User: How does this starting nanobody sit on its target, a putative transcriptional regulator from Rhizobiaceae?

Target: MASPDKPEADEWKARVLHAFAHPNRLKILLMLHQGKQSVGMLARELGVSETTVLKHLVVLRTSNIIVMRREGKAVFYEMAAPEWGAFLTLALDIPMRSDSGR

Starting design: QVQLQESGGGLVQAGGSLRLSCAASGRLSDFYAVGWFRQAPGKEREFVAAVDIRDGDTYYADSVKGRFTISRDNAKNTVFLQMNSLKPEDTAVYYCAGTETSKGLSGSEFYFYWGKGTQVTVSS

Co-folded model of the target and the binder:
Amino acid sequence: MASPDKPEADEWKARVLHAFAHPNRLKILLMLHQGKQSVGMLARELGVSETTVLKHLVVLRTSNIIVMRREGKAVFYEMAAPEWGAFLTLALDIPMRSDSGR
Amino acid sequence: QVQLQESGGGLVQAGGSLRLSCAASGRLSDFYAVGWFRQAPGKEREFVAAVDIRDGDTYYADSVKGRFTISRDNAKNTVFLQMNSLKPEDTAVYYCAGTETSKGLSGSEFYFYWGKGTQVTVSS
């Protein structure tokens, strides 16, 4: 029986996992887990240009991990749902494994 | 992913008018602003106009101020560029672009969503 289920769902899941797979995006997500942030705050903390941060934010936003919010002319980003924070916390708690044995 | 598609380009005599449309496949409110840029053959892409999607505030390059009007219709997810008093120097491919930042609305480096472009040709 062919399962018609979810090639779109698997592609979406892969895009989501890809969105996490960058050191700067992990740092961005950590900051967003703590509260909403502007592009300027993120760029200063990461030590990179605002256009570099914006490229990362586009990846995260198009994967629906974060949302953009406006307050007047000010723009902020925040996590789209608390589940992303929980996932991030679990992923970052994975211990780095030595290959020389322990 | 949100896509932008321009329409309304064509051939027009100097002094004439043309209206460009930029349709978004998603919500315009996903952008801070939408702008128009243009590029003539052999020249760098240049800013034309931008509109703040939420507030409706508009911004224009000096070369088009008073002749071009940008507007948006959030219900139709469309941005318009009304071009009046056209000159041969306005001949270019016109690109619609979206940005998520308030920073540098005239700088193409802050726009990460681009249409394919529509040709505008103004004959003398």
């Amino acid at each position: 029986m062919a399962s018609p289920d979810k090639p779109e769902a698997d592609e979406w899941k892969a895009r989501v996992l890809h969105a996490f797979a960058h050191p700067n995006r992990l740092k961005i997500l950590l900051m967003l887990h703590q509260g909403k942030q502007s592009v300027g705050m993120l760029a200063r903390e990461l030590g990179v240009s605002e256009t570099t941060v914006l490229k990362h934010l586009v990846v995260l936003r198009t994967s629906n991990i974060i949302v953009m919010r406006r307050e007047g002319k000010a723009v902020f980003y925040e996590m789209a749902a608390p589940e992303w924070g929980a996932f991030l916390t679990l992923a970052l708690d994975i211990p780095m494994r030595s290959d020389s044995g322990r | 992913q949100v896509q932008l598609q321009e329409s309304g380009g064509g051939l027009v005599q100097a002094g004439g008018s043309l209206r460009l449309s930029c349709a978004a496949s998603g919500r315009l409110s996903d952008f801070y602003a939408v702008g128009w840029f243009r590029q003539a053959p052999g020249k760098e892409r240049e800013f034309v106009a931008a509109v703040d999607i939420r507030d409706g505030d508009t911004y224009y390059a000096d070369s088009v101020k008073g002749r071009f009007t940008i507007s948006r219709d959030n219900a139709k997810n469309t941005v318009f560029l009304q071009m009046n008093s056209l000159k041969p120097e306005d001949t270019a491919v016109y690109y619609c672009a979206g940005t998520e930042t308030s920073k540098g609305l005239s700088g193409s480096e802050f726009y990460f969503y681009w249409g394919k472009g529509t040709q505008v040709t103004v004959s003398s």

Advisor: Every structure and binding effect described here is a computed prediction, not a measurement. Numbering is sequential along each chain, with no antibody scheme.

The binder's CDR3 lies against a target helix, where Thr101, Phe110, Phe112 and Tyr113 together cover the target's Thr51, Leu54, Lys55 and Val58. Binder Glu100 and Lys103 form salt bridges with target Arg61 and Glu50, respectively. In CDR2, Asp52, Asp55 and Asp57 gather around the target's positively charged Arg70 and Lys73, which Tyr32 of CDR1 also leans against.

User: What happens with Asp57Gln and Glu100Trp in the binder?

Advisor: Asp57 pairs with target Lys73, while Glu100 pairs with target Arg61 and hydrogen-bonds to target Tyr77. The variant is predicted to weaken binding greatly, and no reliable pose emerges. Tryptophan may be too bulky here, but two negative charges also disappear, so the cause is unresolved.

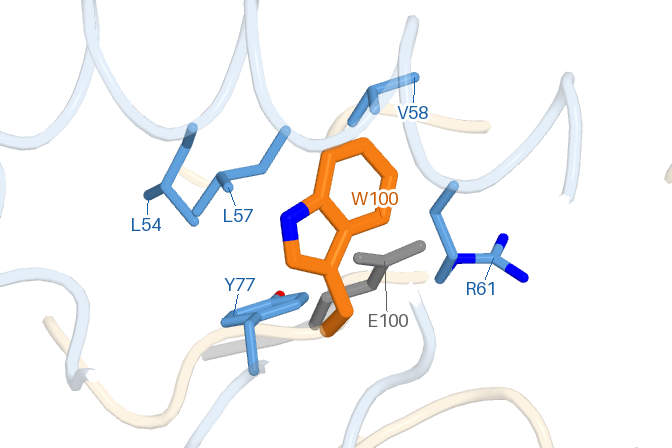
Glu100Trp is laid onto the earlier pose, with the old side chain gray, the new one orange, and target Leu54, Leu57, Val58, Arg61 and Tyr77 blue. Here and below, any dashes link polar atoms that lie close in one sampled model; a bond that most other predictions lack is treated as absent in the text.

User: What about Tyr59Phe?

Advisor: Tyr59, in CDR2, only grazes target Lys73. The substitution is predicted to be harmless but brings no gain, so the starting design remains the running best. Phenylalanine makes no lasting target contact, which suggests the hydroxyl contributes little.

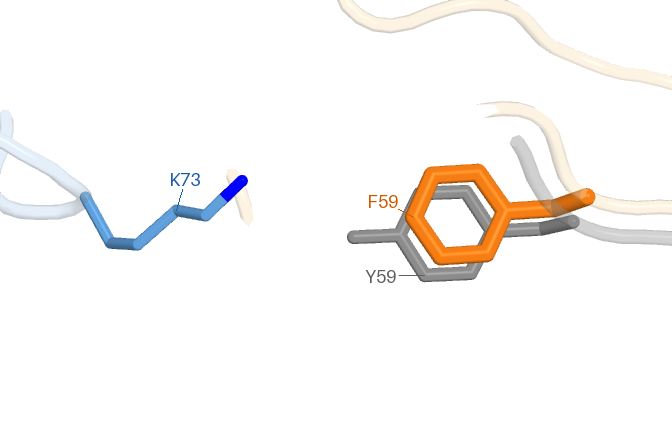
Tyr59Phe is shown with target Lys73.

User: And Asp30Tyr?

Advisor: Asp30, in CDR1, brushes target Arg61 and Met68. Replacing it is predicted to strengthen binding, and this variant becomes the running best. Tyr30 rests against target Arg61 and hydrogen-bonds to it through its own backbone, while binder Tyr32 gains a backbone hydrogen bond to target Arg70. The ring probably gives the arginine a broad surface that the short aspartate cannot.

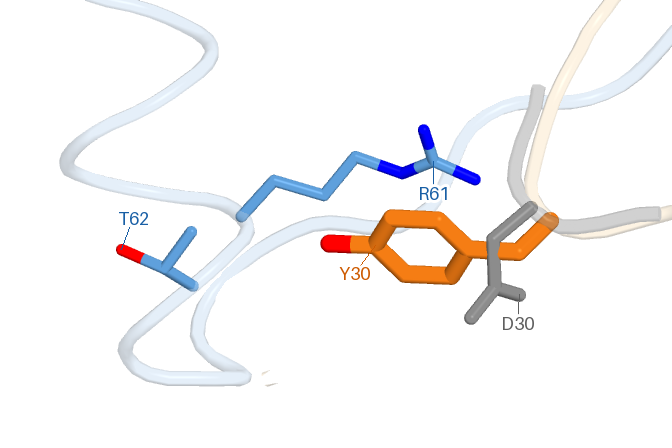
Asp30Tyr is shown with target Arg61 and Thr62.

User: With Tyr30 in place, what do Tyr32Trp and Phe112Tyr do?

Advisor: Besides its backbone bond, Tyr32 lies against target Arg70, Lys73 and Val75. Phe112 covers target Leu54, Lys55 and Val58. The pair is computed to be highly unfavorable and leaves no dependable pose. A larger ring at 32 or a hydroxyl on the helix's nonpolar face could be responsible, and this variant alone cannot separate them.

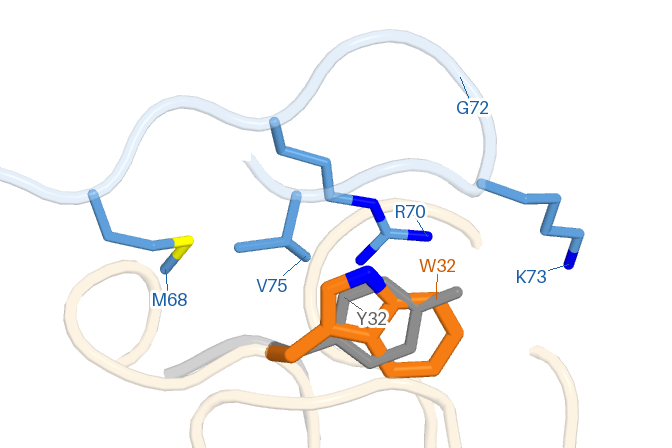
Tyr32Trp is shown with target Met68, Arg70, Gly72, Lys73 and Val75.

User: How do Ile53Thr and Thr101Asp fare?

Advisor: Ile53, in CDR2, scarcely reaches target Arg70, and Thr101 sits against target Leu54. Together the substitutions are predicted to be very harmful, with the binder's placement uncertain. A charge beside leucine is plausibly costly, although losing isoleucine may also unsettle CDR2.

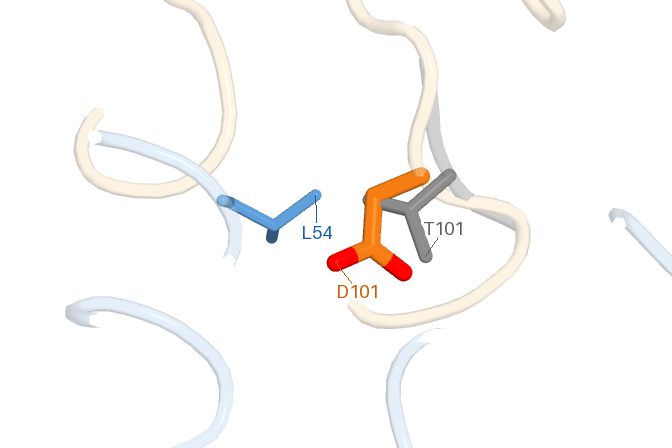
Thr101Asp is laid onto the earlier pose beside target Leu54.

User: What about Ile53Gly with Tyr59Phe?

Advisor: The old residues make only glancing contacts, with target Arg70 and Lys73 respectively. This variant is predicted to weaken binding. Gly53 still skims the arginine and Phe59 has no steady partner, so the contacts explain little. Since Tyr59Phe alone is neutral in the starting design, glycine is the likelier cause, perhaps by loosening the loop.

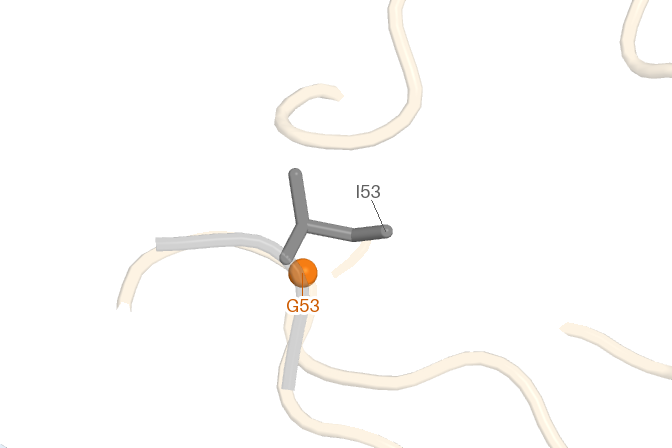
Ile53Gly is shown with no target residue near enough to draw.

User: And Tyr32Asn with Tyr113Asn?

Advisor: Tyr32 contacts target Arg70, Lys73 and Val75, and Tyr113 rests on target Val58. The combination is computed to be strongly unfavorable. No trustworthy pose remains, probably because small polar side chains cannot replace the aromatic surface lost at two parts of the interface.

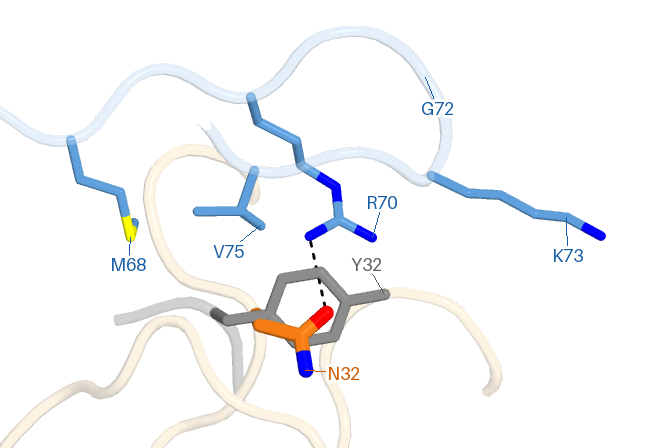
Tyr32Asn is shown with target Met68, Arg70, Gly72, Lys73 and Val75.

User: What comes of Ser29Thr and Asp55Tyr?

Advisor: Ser29, in CDR1, lightly touches target Met68, while Asp55 forms salt bridges with target Arg70 and Lys73. The pair is predicted to be harmful. Thr29 keeps the light contact, Tyr55 lies against target Arg70 and Gly72, and binder Tyr32 gains hydrogen bonds to target Arg70 and the Lys73 backbone. Those additions may not repay the lost salt bridges, though Thr29 could contribute too.

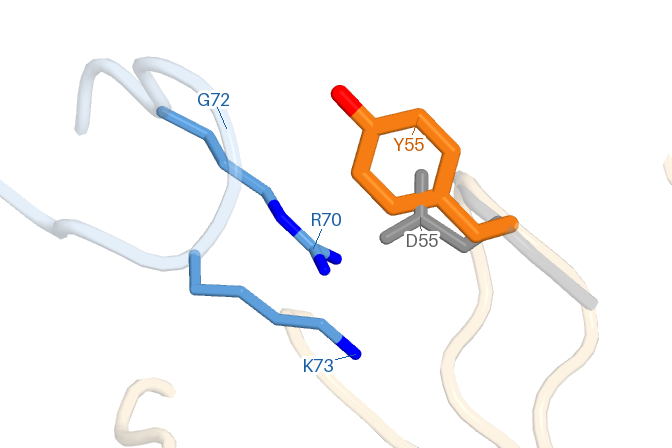
Asp55Tyr is shown with target Arg70, Gly72 and Lys73.

User: How about Asp52Phe and Phe112Leu?

Advisor: Asp52 pairs with both Arg70 and Lys73 on the target, and Phe112 covers its Leu54, Lys55 and Val58. This variant is predicted to weaken binding sharply and cannot be placed with confidence. Lost charge pairing, reduced coverage of the helix, or both could account for that.

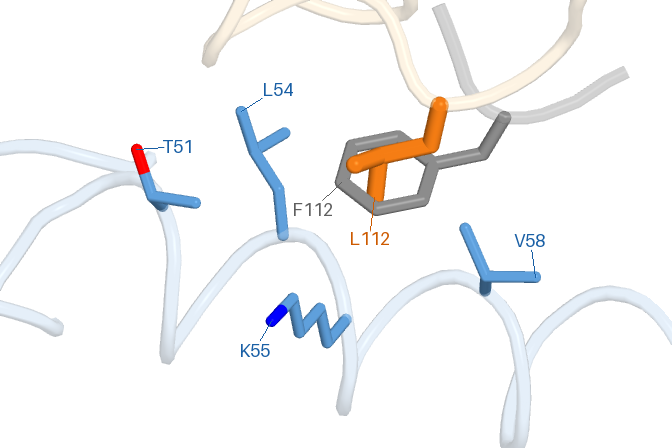
Phe112Leu is shown with target Thr51, Leu54, Lys55 and Val58.

User: What does Tyr32Trp do by itself?

Advisor: Tyr32 touches target Arg70, Lys73 and Val75, with a backbone hydrogen bond to the arginine. The substitution is predicted to be harmless, without displacing the running best. Trp32 keeps all three neighbors and trades that bond for one to the backbone of target Lys73. This points to Phe112Tyr, alone or in combination, as the problem in the earlier pair.

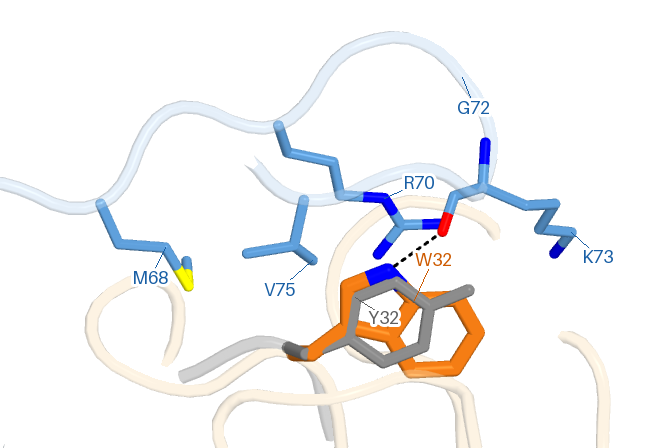
Tyr32Trp is shown among target Met68, Arg70, Gly72, Lys73 and Val75.

User: What about Asp52Glu and Glu100Asp?

Advisor: Asp52 bridges to target Arg70 and Lys73, and Glu100 engages target Arg61 and Tyr77. The exchange is computed to be unfavorable. Both acids keep their salt bridges, Asp100 contacts target Tyr77 more extensively, and binder Ser102 gains a hydrogen bond to the backbone of target Lys73. However, position 100 stops resting against target Arg61, and binder Tyr32 loses its backbone bond to target Arg70 and its packing against Lys73. Side-chain length seems to matter even when charge is preserved.

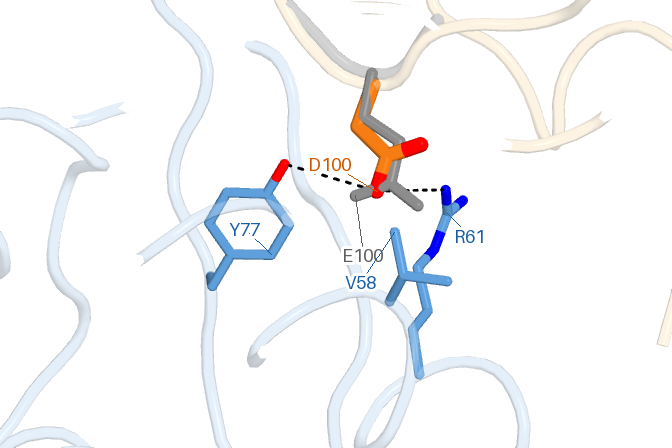
Glu100Asp is shown with target Val58, Arg61 and Tyr77.

User: And Glu100Val alone?

Advisor: Glu100 lies along target Arg61, pairs with its charge and hydrogen-bonds to target Tyr77. Valine is predicted to be very harmful, and no reliable pose shows why. It cannot make those polar side-chain contacts, and its branching close to the backbone may fit this spot poorly.

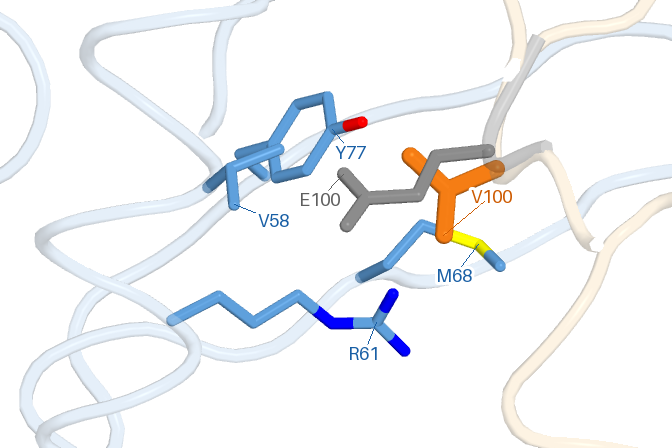
Glu100Val is laid onto the earlier pose with target Val58, Arg61, Met68 and Tyr77.

User: What happens with Tyr30Leu and Asp55Glu?

Advisor: Tyr30 rests on and hydrogen-bonds to target Arg61, while Asp55 pairs with target Arg70 and Lys73. The variant is computed to be highly unfavorable, with no settled placement. Leucine may substitute poorly for the flat ring, or the longer acid may misplace its charge.

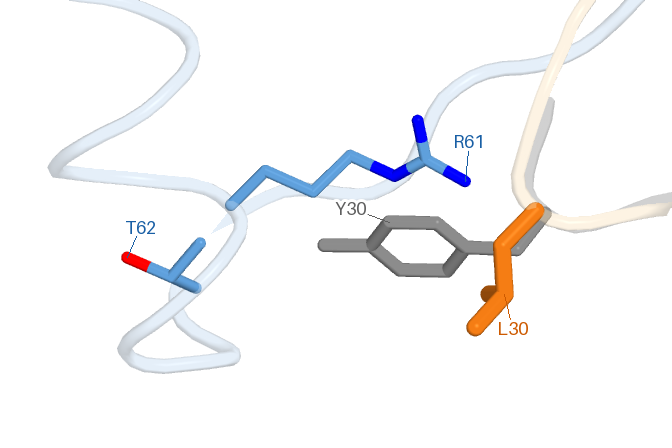
Tyr30Leu is shown with target Arg61 and Thr62.

User: How do Arg54Asp and Thr101Tyr fare?

Advisor: Arg54, in CDR2, touches target Arg70 and hydrogen-bonds to its backbone, bringing two positive charges close. Thr101 contacts target Leu54. The pair is predicted to be helpful and joins Tyr30 in the running best.

Asp54 still touches target Arg70, without the hydrogen bond. Tyr101 keeps the leucine contact and reaches target Glu50, adding packing and a hydrogen bond. Meanwhile, binder Asp55 loses its salt bridge to target Arg70, and binder Lys103 its packing against target Glu50. Relieved repulsion, wider helix coverage or both probably outweigh those losses.

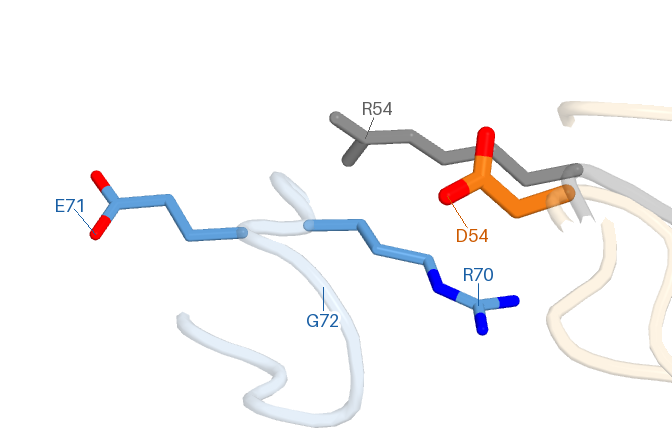
Arg54Asp is shown with target Arg70, Glu71 and Gly72.

User: On that design, what about Glu100Ala and Glu109Asp?

Advisor: Here Glu100 pairs with target Arg61 and both touches and hydrogen-bonds to target Tyr77. Glu109, in CDR3, just grazes target Thr51. The variant is predicted to strengthen binding and becomes the running best.

Ala100 hydrogen-bonds to target Tyr77 through its backbone, and Asp109 stays peripheral. Binder Phe110 gains contact with target Glu50 and Thr51, and binder Tyr113 now hydrogen-bonds to target Arg61. The salt bridge at 100 therefore looks dispensable in this setting. Alanine may let the loop settle where valine or tryptophan would crowd it, but the backgrounds differ and Asp109 may share the credit.

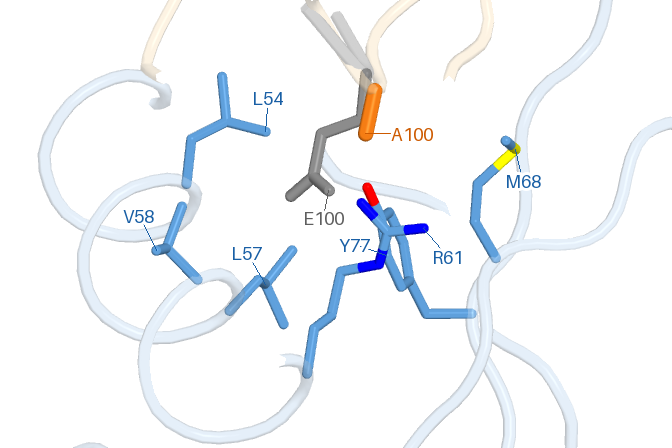
Glu100Ala is shown with target Leu54, Leu57, Val58, Arg61, Met68 and Tyr77.

User: And Tyr59Val?

Advisor: Tyr59 still only brushes target Lys73. The substitution is computed to be neutral and is not carried forward. Val59 has no persistent target contact, consistent with a position at the edge of the interface.

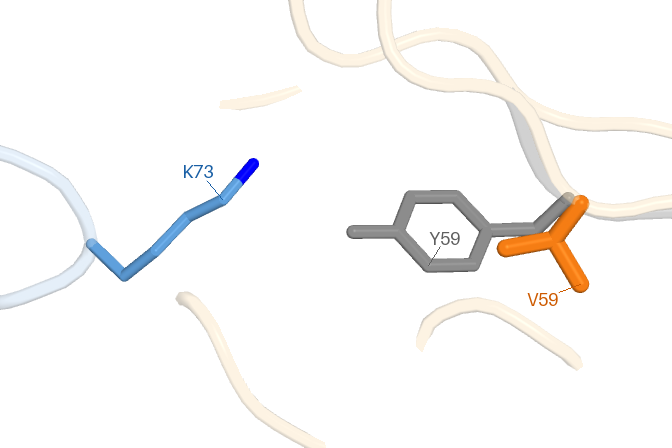
Tyr59Val is shown with target Lys73.

User: Which design comes out best overall?

Advisor: It carries Asp30Tyr, Arg54Asp, Glu100Ala, Thr101Tyr and Glu109Asp. Together they are predicted to strengthen binding greatly over the start, with a confidently modelled interface.

Final design: QVQLQESGGGLVQAGGSLRLSCAASGRLSYFYAVGWFRQAPGKEREFVAAVDIDDGDTYYADSVKGRFTISRDNAKNTVFLQMNSLKPEDTAVYYCAGTAYSKGLSGSDFYFYWGKGTQVTVSS

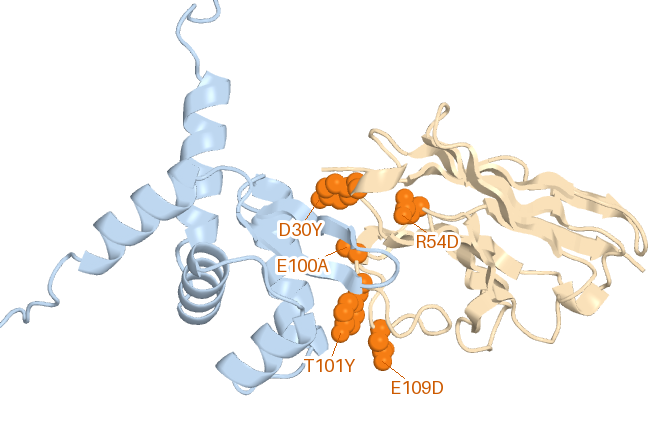
The final complex shows the target in pale blue and the binder in pale orange, with side chains that differ from the start as orange spheres.

User: What does this target want from a binder?

Advisor: The predictions favor aromatic coverage of the target helix from Glu50 to Arg61, supplied by binder Tyr30, Tyr101, Phe110, Phe112 and Tyr113, with Lys103 pairing with the target's Glu50. Around target Arg70 and Lys73, they favor short acids at binder positions 52, 54, 55 and 57, plus tyrosine or tryptophan at 32. Alanine suits position 100 in the final setting, while 59 tolerates phenylalanine or valine.

They disfavor valine at 100. Less certainly, because these substitutions come in pairs, they also disfavor tryptophan at 100, aspartate at 101, a positive charge at 54, shrinking Ile53, replacing Phe112, removing the rings at 30, 32 or 113, and exchanging Asp52 or Asp55 for longer or aromatic side chains.